Biochemist: The target is the small subunit of exodeoxyribonuclease VII from Clostridia: MSFETACTQLDAILEEMSDDDITLDRSLELYATASELISQSNKIIKNAKLKIEEIDAKTNADLQEEQL

The starting minibinder is: MDAEERLLRLAARLLQFQMKALERALERGEASEETLRRVARAFQIFKQLFRPLEPKGYGSKDVQAFLRAIGEAMPAFEERLERELERLRRRESS

A model of the two together, with the target as the first chain:
């Protein structure tokens, strides 16, 4: 699942939850789904940050080797 | 906008809408003890989601300030839920 797809689904969930006629039981169902999407999205962000840090470290090492 | 900040803003809206749905149900007398316990469990799950979002070395100053503000507001929300559960238990026990 991509981060963009997760945010699109979260936006749709929040739109439905904003309905003044939503029942509390339906709101809780949507809340549970949204909480899972937030958890997955946080893992995507964390993993992306780790990959960027690995790429930056490798790029800096490669540039230093070429200059040596 | 930073992706982590966007996610935190979405999480804040989620909590706000859940609180509004709870308030409407309480005003209408439609919140059962079972439903309030489900809300309390959802709140505990939200708190667990926030602990991984308190990143060591991740996030901007704005994200850290936002996490602090939510941490200060959570005890008041939790106390309100406990008060409403006690009210329902008193009515059922009387």
């Amino acid at each position: 699942m991509s981060f963009e797809t997760a945010c699109t689904q979260l936006d749709a969930i929040l739109e439905e939850m904003s309905d003044d006629d939503i029942t509390l039981d339906r709101s809780l169902e949507l809340y549970a789904t949204a909480s899972e999407l937030i958890s997955q999205s946080n893992k995507i962000i964390k993993n992306a940050k780790l990959k960027i840090e690995e790429i930056d470290a490798k790029t800096n090492a490669d540039l230093q080797e070429e200059q040596l | 906008m930073d992706a982590e900040e966007r996610l935190l803003r979405l999480a804040a809206r989620l909590l706000q809408f859940q609180m509004k749905a709870l308030e409407r149900a309480l005003e209408r007398g439609e919140a059962s003890e079972e439903t309030l316990r489900r809300v309390a469990r959802a709140f505990q799950i939200f708190k667990q989601l926030f602990r991984p979002l308190e990143p060591k070395g991740y996030g901007s100053k704005d994200v850290q300030a936002f996490l602090r503000a939510i941490g200060e507001a959570m005890p008041a929300f939790e106390e309100r839920l406990e008060r409403e559960l006690e009210r329902l238990r008193r009515r059922e026990s009387s």

Structural biologist: All structures and binding changes here come from computation, not from measurement.

Biochemist: What does Ala3Ser + Thr35Ser do to the binder?

Structural biologist: Predicted binding is essentially unchanged, so the parent stays. Ser3, in the first helix, still lies against target Phe3 and Ile45, and Ser35, in the second, still meets target Leu24. Small side chains replace small ones and keep their partners.

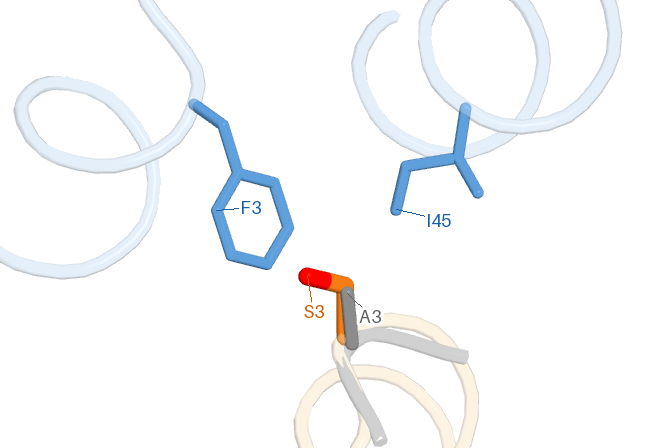
Ala3Ser beside target Phe3 and Ile45, with the old side chain gray, the new one orange and target residues blue. The close-ups each come from a single predicted structure, whose polar contacts are dashed; the discussion ignores those that don't recur across predictions.

Biochemist: And Leu10Ser + Ala42Met, one edit in each of those helices?

Structural biologist: That mutant is predicted to diminish binding. Binder Leu10 rests on target Cys7, Leu10 and Leu14, a greasy patch that small, polar serine hardly reaches. Met42 stays against target Tyr31 but loses alanine's backbone hydrogen bond to it. Either loss could matter.

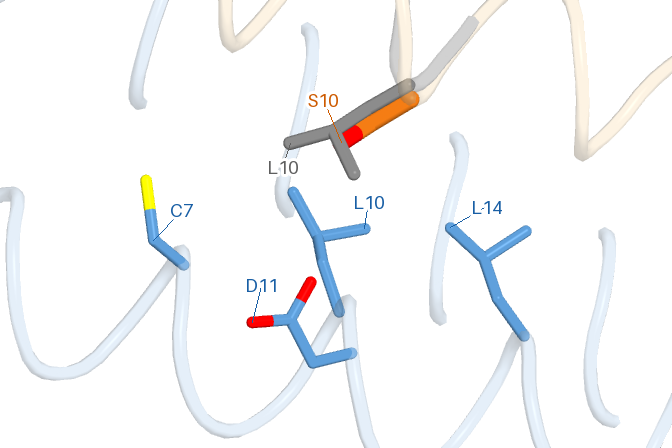
Leu10Ser with target Cys7, Leu10, Asp11 and Leu14.

Biochemist: What about Phe17Leu + Gln18Asn, neighbors in the first helix?

Structural biologist: The calculation disfavors them. Leu17 keeps phenylalanine's contacts with target Leu14, Met17 and Ser18, while Asn18 still hydrogen-bonds to target Ser27 and touches Tyr31. Binder Leu53 loses target Asn42, but the local contacts offer no clear explanation.

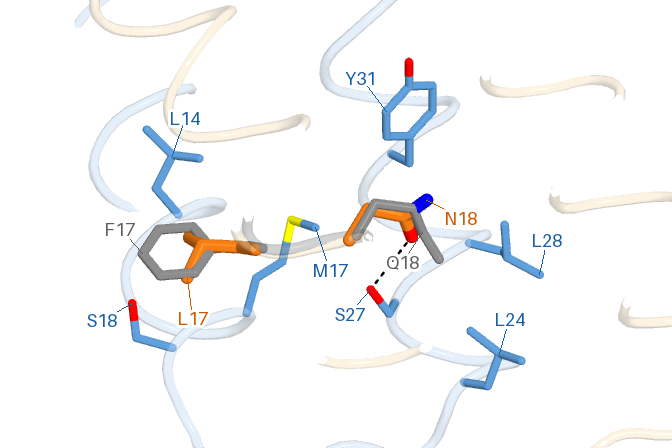
Phe17Leu + Gln18Asn near target Leu14, Met17, Ser18, Ser27 and Tyr31.

Biochemist: How does Leu14Phe + Arg38Ala fare?

Structural biologist: It is expected to reduce affinity. Binder Leu14 sits among target Leu14, Met17, Tyr31 and Ala34, and phenylalanine reaches further, to Leu10, Ile13 and Ile38. In the second helix, though, Ala38 gives up arginine's salt bridge to target Asp25 and most of its contact with Leu28. The ring may crowd its pocket, or the lost charge may dominate.

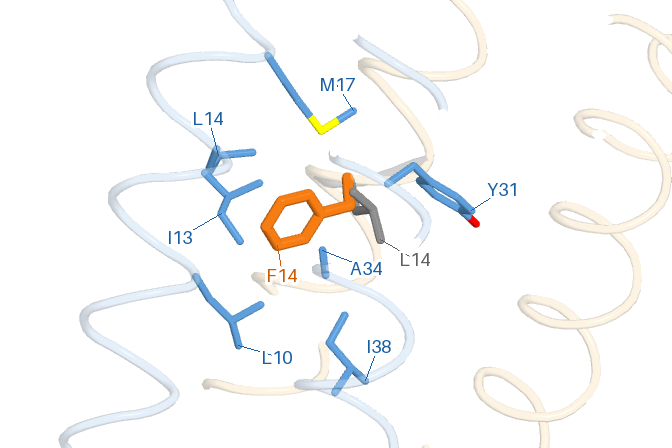
Leu14Phe among target Leu10, Ile13, Leu14, Met17, Tyr31, Ala34 and Ile38.

Biochemist: Suppose we take Ala21Leu + Phe43Ile.

Structural biologist: Predicted binding diminishes sharply. In the parent, first-helix Ala21 only grazes target Leu24 and Ser27, and second-helix Phe43 grazes Tyr31. The mutant has no reliable placement on the target, so its contacts cannot tell us why.

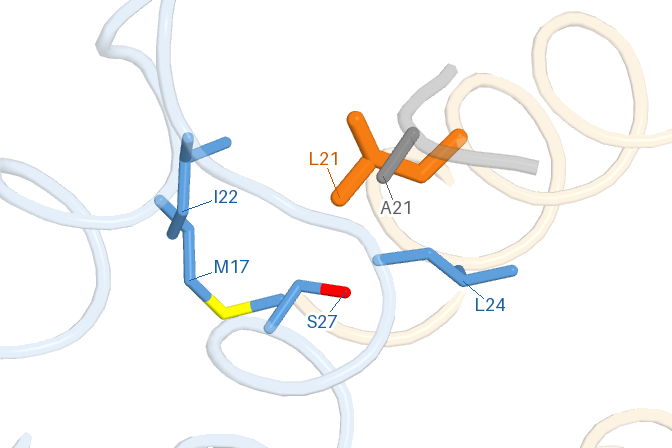
Ala21Leu near target Met17, Ile22, Leu24 and Ser27.

Biochemist: And Gln18Leu + Arg38Phe?

Structural biologist: Strongly disfavored by the calculation, again with no trustworthy pose. Hydrophobic replacements cannot make Gln18's hydrogen bond to target Ser27 or Arg38's salt bridge to Asp25, which plausibly help hold the helices in register.

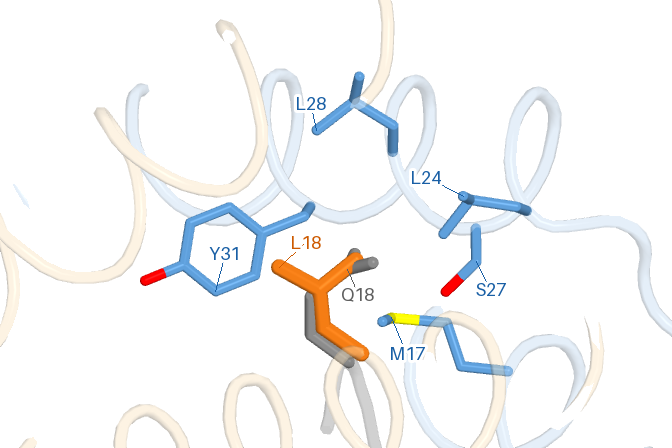
Gln18Leu near target Ser27, Leu28 and Tyr31.

Biochemist: What happens with Ala21Ile + Ala42Met?

Structural biologist: Affinity is expected to fall. Ile21 fits against target Ile22, Leu24 and Ser27, which alanine scarcely reaches, while Met42 again lacks the backbone hydrogen bond to Tyr31. More hydrophobic contact does not ensure a better fit.

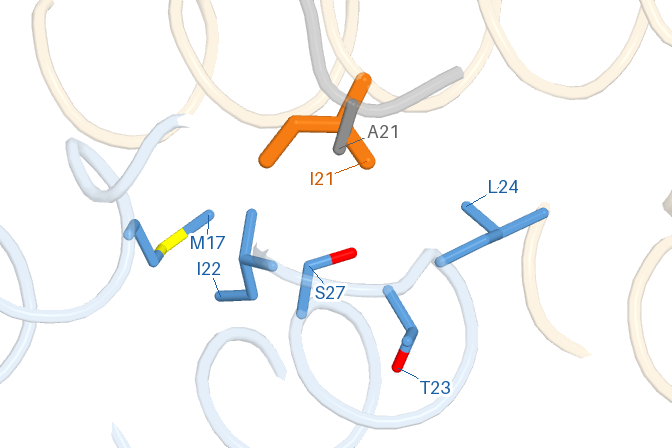
Ala21Ile against target Ile22, Leu24 and Ser27.

Biochemist: Next is Leu15Phe + Ala42Glu.

Structural biologist: It is predicted to boost binding and becomes the parent. First-helix Leu15 has no lasting target contact, and Phe15 just brushes target Tyr31. Glu42 also forgoes the backbone hydrogen bond, but spreads across target Leu28, Tyr31 and Ala32. Its methylenes may cover that surface while the charge stays solvated, although Phe15 could contribute too.

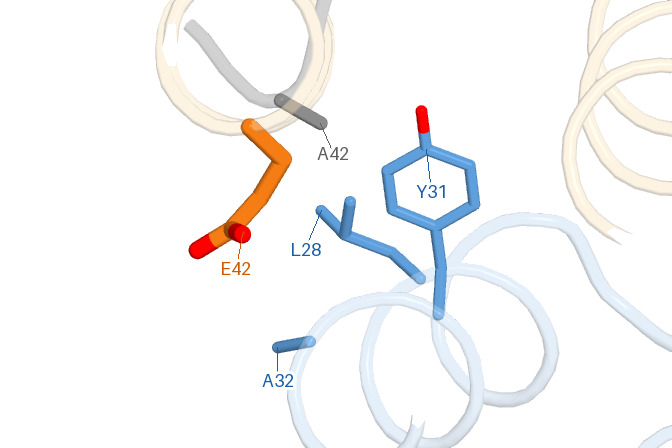
Ala42Glu against target Leu28, Tyr31 and Ala32.

Biochemist: What of Ala3Leu + Ala21Val?

Structural biologist: This pair is disfavored by the calculation. Leu3 keeps alanine's partners, target Phe3 and Ile45. Val21 presses more closely on target Leu24 and Ser27, and binder Gln18 loses its hydrogen bond to that serine. With leucine, isoleucine and valine all in disfavored mutants, I suspect position 21 has little room.

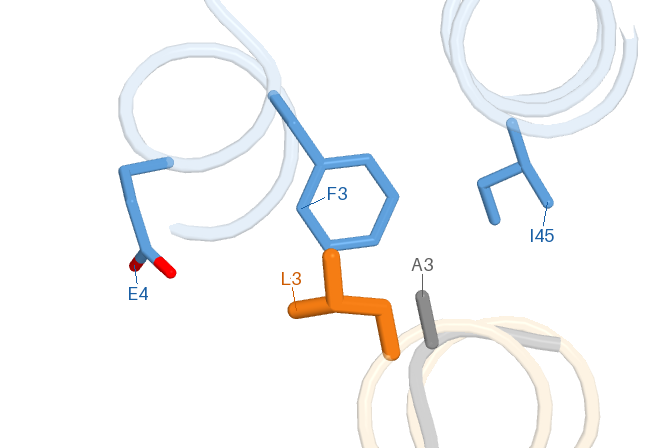
Ala3Leu near target Phe3, Glu4 and Ile45.

Biochemist: And Val39Thr + Phe46Met, in the second helix?

Structural biologist: They are expected to reduce affinity. Val39 leans on target Leu28, which the more polar threonine nearly lets go. Met46 still meets target Tyr31, but a flexible chain may suit it less than an aromatic ring does.

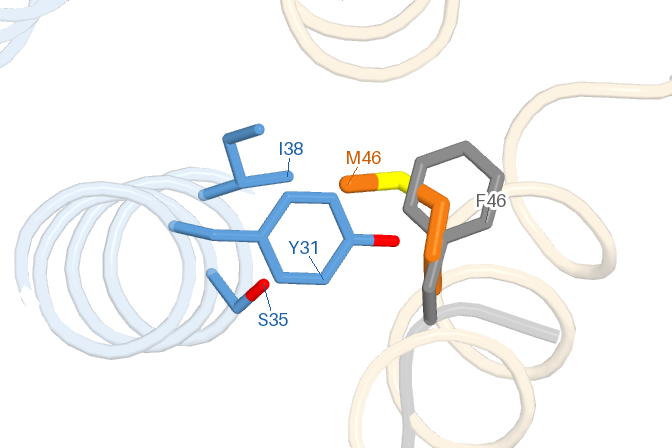
Phe46Met near target Tyr31, Ser35 and Ile38.

Biochemist: How about Ala11Val + Arg38His?

Structural biologist: The prediction is for diminished binding. First-helix Val11 firms up alanine's faint contact with target Ile38, and His38 retains target Leu28. Histidine is shorter and mostly neutral, but this parent's Arg38 shows no salt bridge to lose, so the cause is unclear.

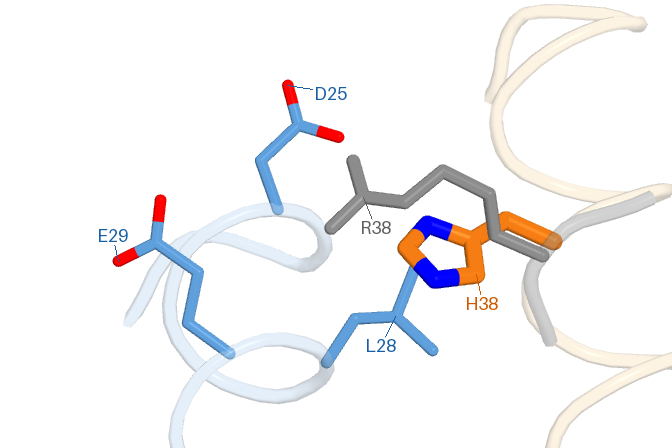
Arg38His near target Asp25, Leu28 and Glu29.

Biochemist: What does Phe17Leu + Phe66Leu give?

Structural biologist: It is expected to enhance affinity, and both edits carry forward. Leu17 preserves the contacts with target Leu14, Met17 and Ser18, and binder Leu10 regains target Cys7. Position 66, in the third helix, stays off the target with either residue. Phe17Leu appeared earlier in a disfavored mutant, so its companion edit or the background evidently matters.

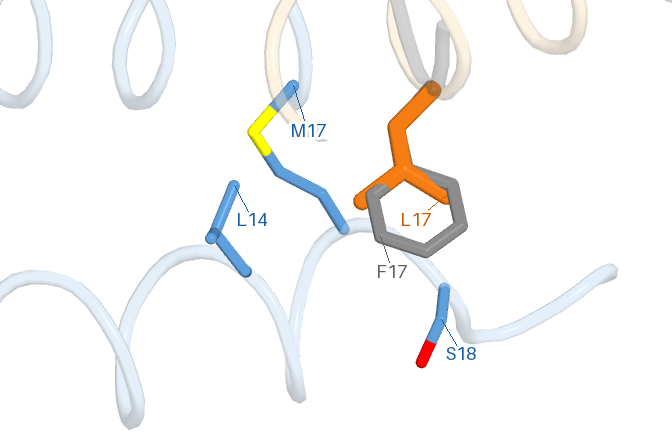
Phe17Leu against target Leu14, Met17 and Ser18.

Biochemist: Now Ala25Ser + Glu42His?

Structural biologist: That is predicted to diminish binding greatly. First-helix Ser25 keeps alanine's contact with target Leu24. His42 holds target Leu28 and Tyr31 but loses Ala32. Binder Leu7, Leu10 and Phe46 also lose target Ile38, Cys7 and Tyr31 respectively, suggesting a wider shift.

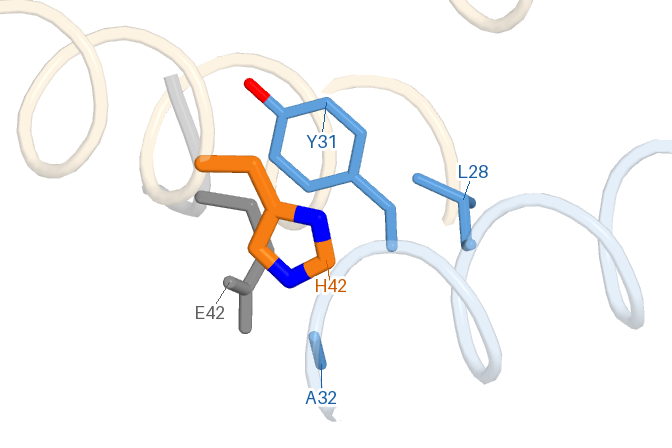
Glu42His near target Leu28, Tyr31 and Ala32, with the old binder laid onto the new pose.

Biochemist: And Leu14Met + Phe46Met?

Structural biologist: The calculation disfavors it. Met14 keeps leucine's pocket and adds target Ile38, while Met46 remains on Tyr31. No partner is lost, so the contacts don't explain it, though both mutants lacking the ring at 46 are disfavored.

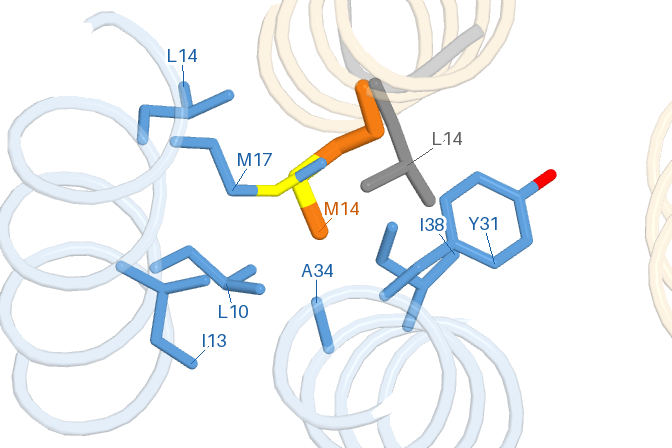
Leu14Met among target Leu14, Met17, Tyr31, Ala34 and Ile38.

Biochemist: What comes of Ala3Arg + Phe46Tyr?

Structural biologist: The calculation favors it, making it the parent. Arg3 lies on target Phe3 and Ile45 as alanine does, and Tyr46 keeps a ring against Tyr31, while binder Glu42 loses target Ala32. Both edits add polar tips to packing side chains, which might suit the interface rim, but neither gains a partner to explain the result.

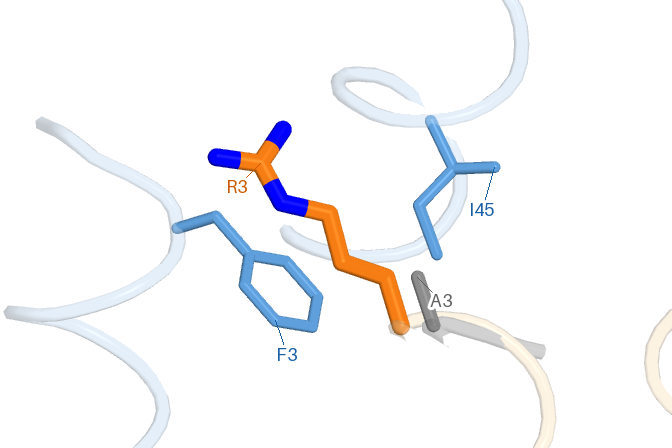
Ala3Arg against target Phe3 and Ile45.

Biochemist: And Lys20Arg + Glu42His?

Structural biologist: A large drop in affinity is expected. First-helix Arg20 forms a salt bridge with target Asp20 that lysine does not, and His42 retains target Leu28 and Tyr31. However, binder Arg38 loses its bridge to target Asp25, and binder Leu7 and Leu53 leave target Asn42. Both His42 mutants fare very poorly, implicating histidine, though it never appears alone.

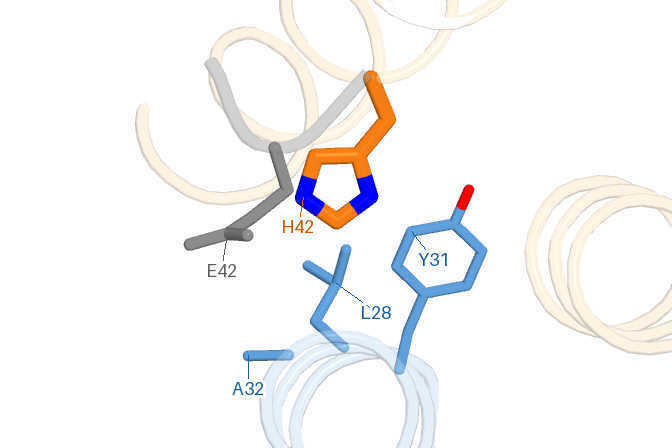
Glu42His near target Leu28, Tyr31 and Ala32.

Biochemist: Which design comes out best overall?

Structural biologist: The one carrying Ala3Arg + Leu15Phe + Phe17Leu + Ala42Glu + Phe46Tyr + Phe66Leu. It has a confidently modelled interface and is predicted to bind far better than the start: MDREERLLRLAARLFQLQMKALERALERGEASEETLRRVAREFQIYKQLFRPLEPKGYGSKDVQALLRAIGEAMPAFEERLERELERLRRRESS

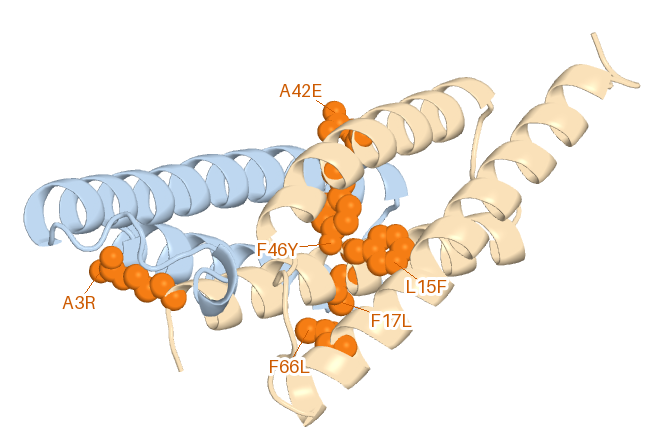
The final complex, with the target pale blue, the binder pale orange and the changed side chains as orange spheres.

Biochemist: So what does this target want from a binder?

Structural biologist: The predictions favor two helices presenting a hydrophobic face with polar anchors around it. Binder leucines at 7, 10, 14 and 17 cover the target's surface from Cys7 to Met17 and from Tyr31 to Asn42. Val39 meets target Leu24 and Leu28, while Glu42 and an aromatic ring at 46 lie against Tyr31. The anchors are binder Gln18 to target Ser27, Arg24 to Asp20, Arg38 to Asp25 and Glu4 to Lys49. Position 3 accommodates small residues or arginine.

The predictions argue against enlarging Ala21, putting histidine or methionine at 42 or methionine at 46, making 10 or 39 polar, and replacing Leu14, Gln18 or Arg38. Because every edit comes in a pair, these single-position preferences remain inferences.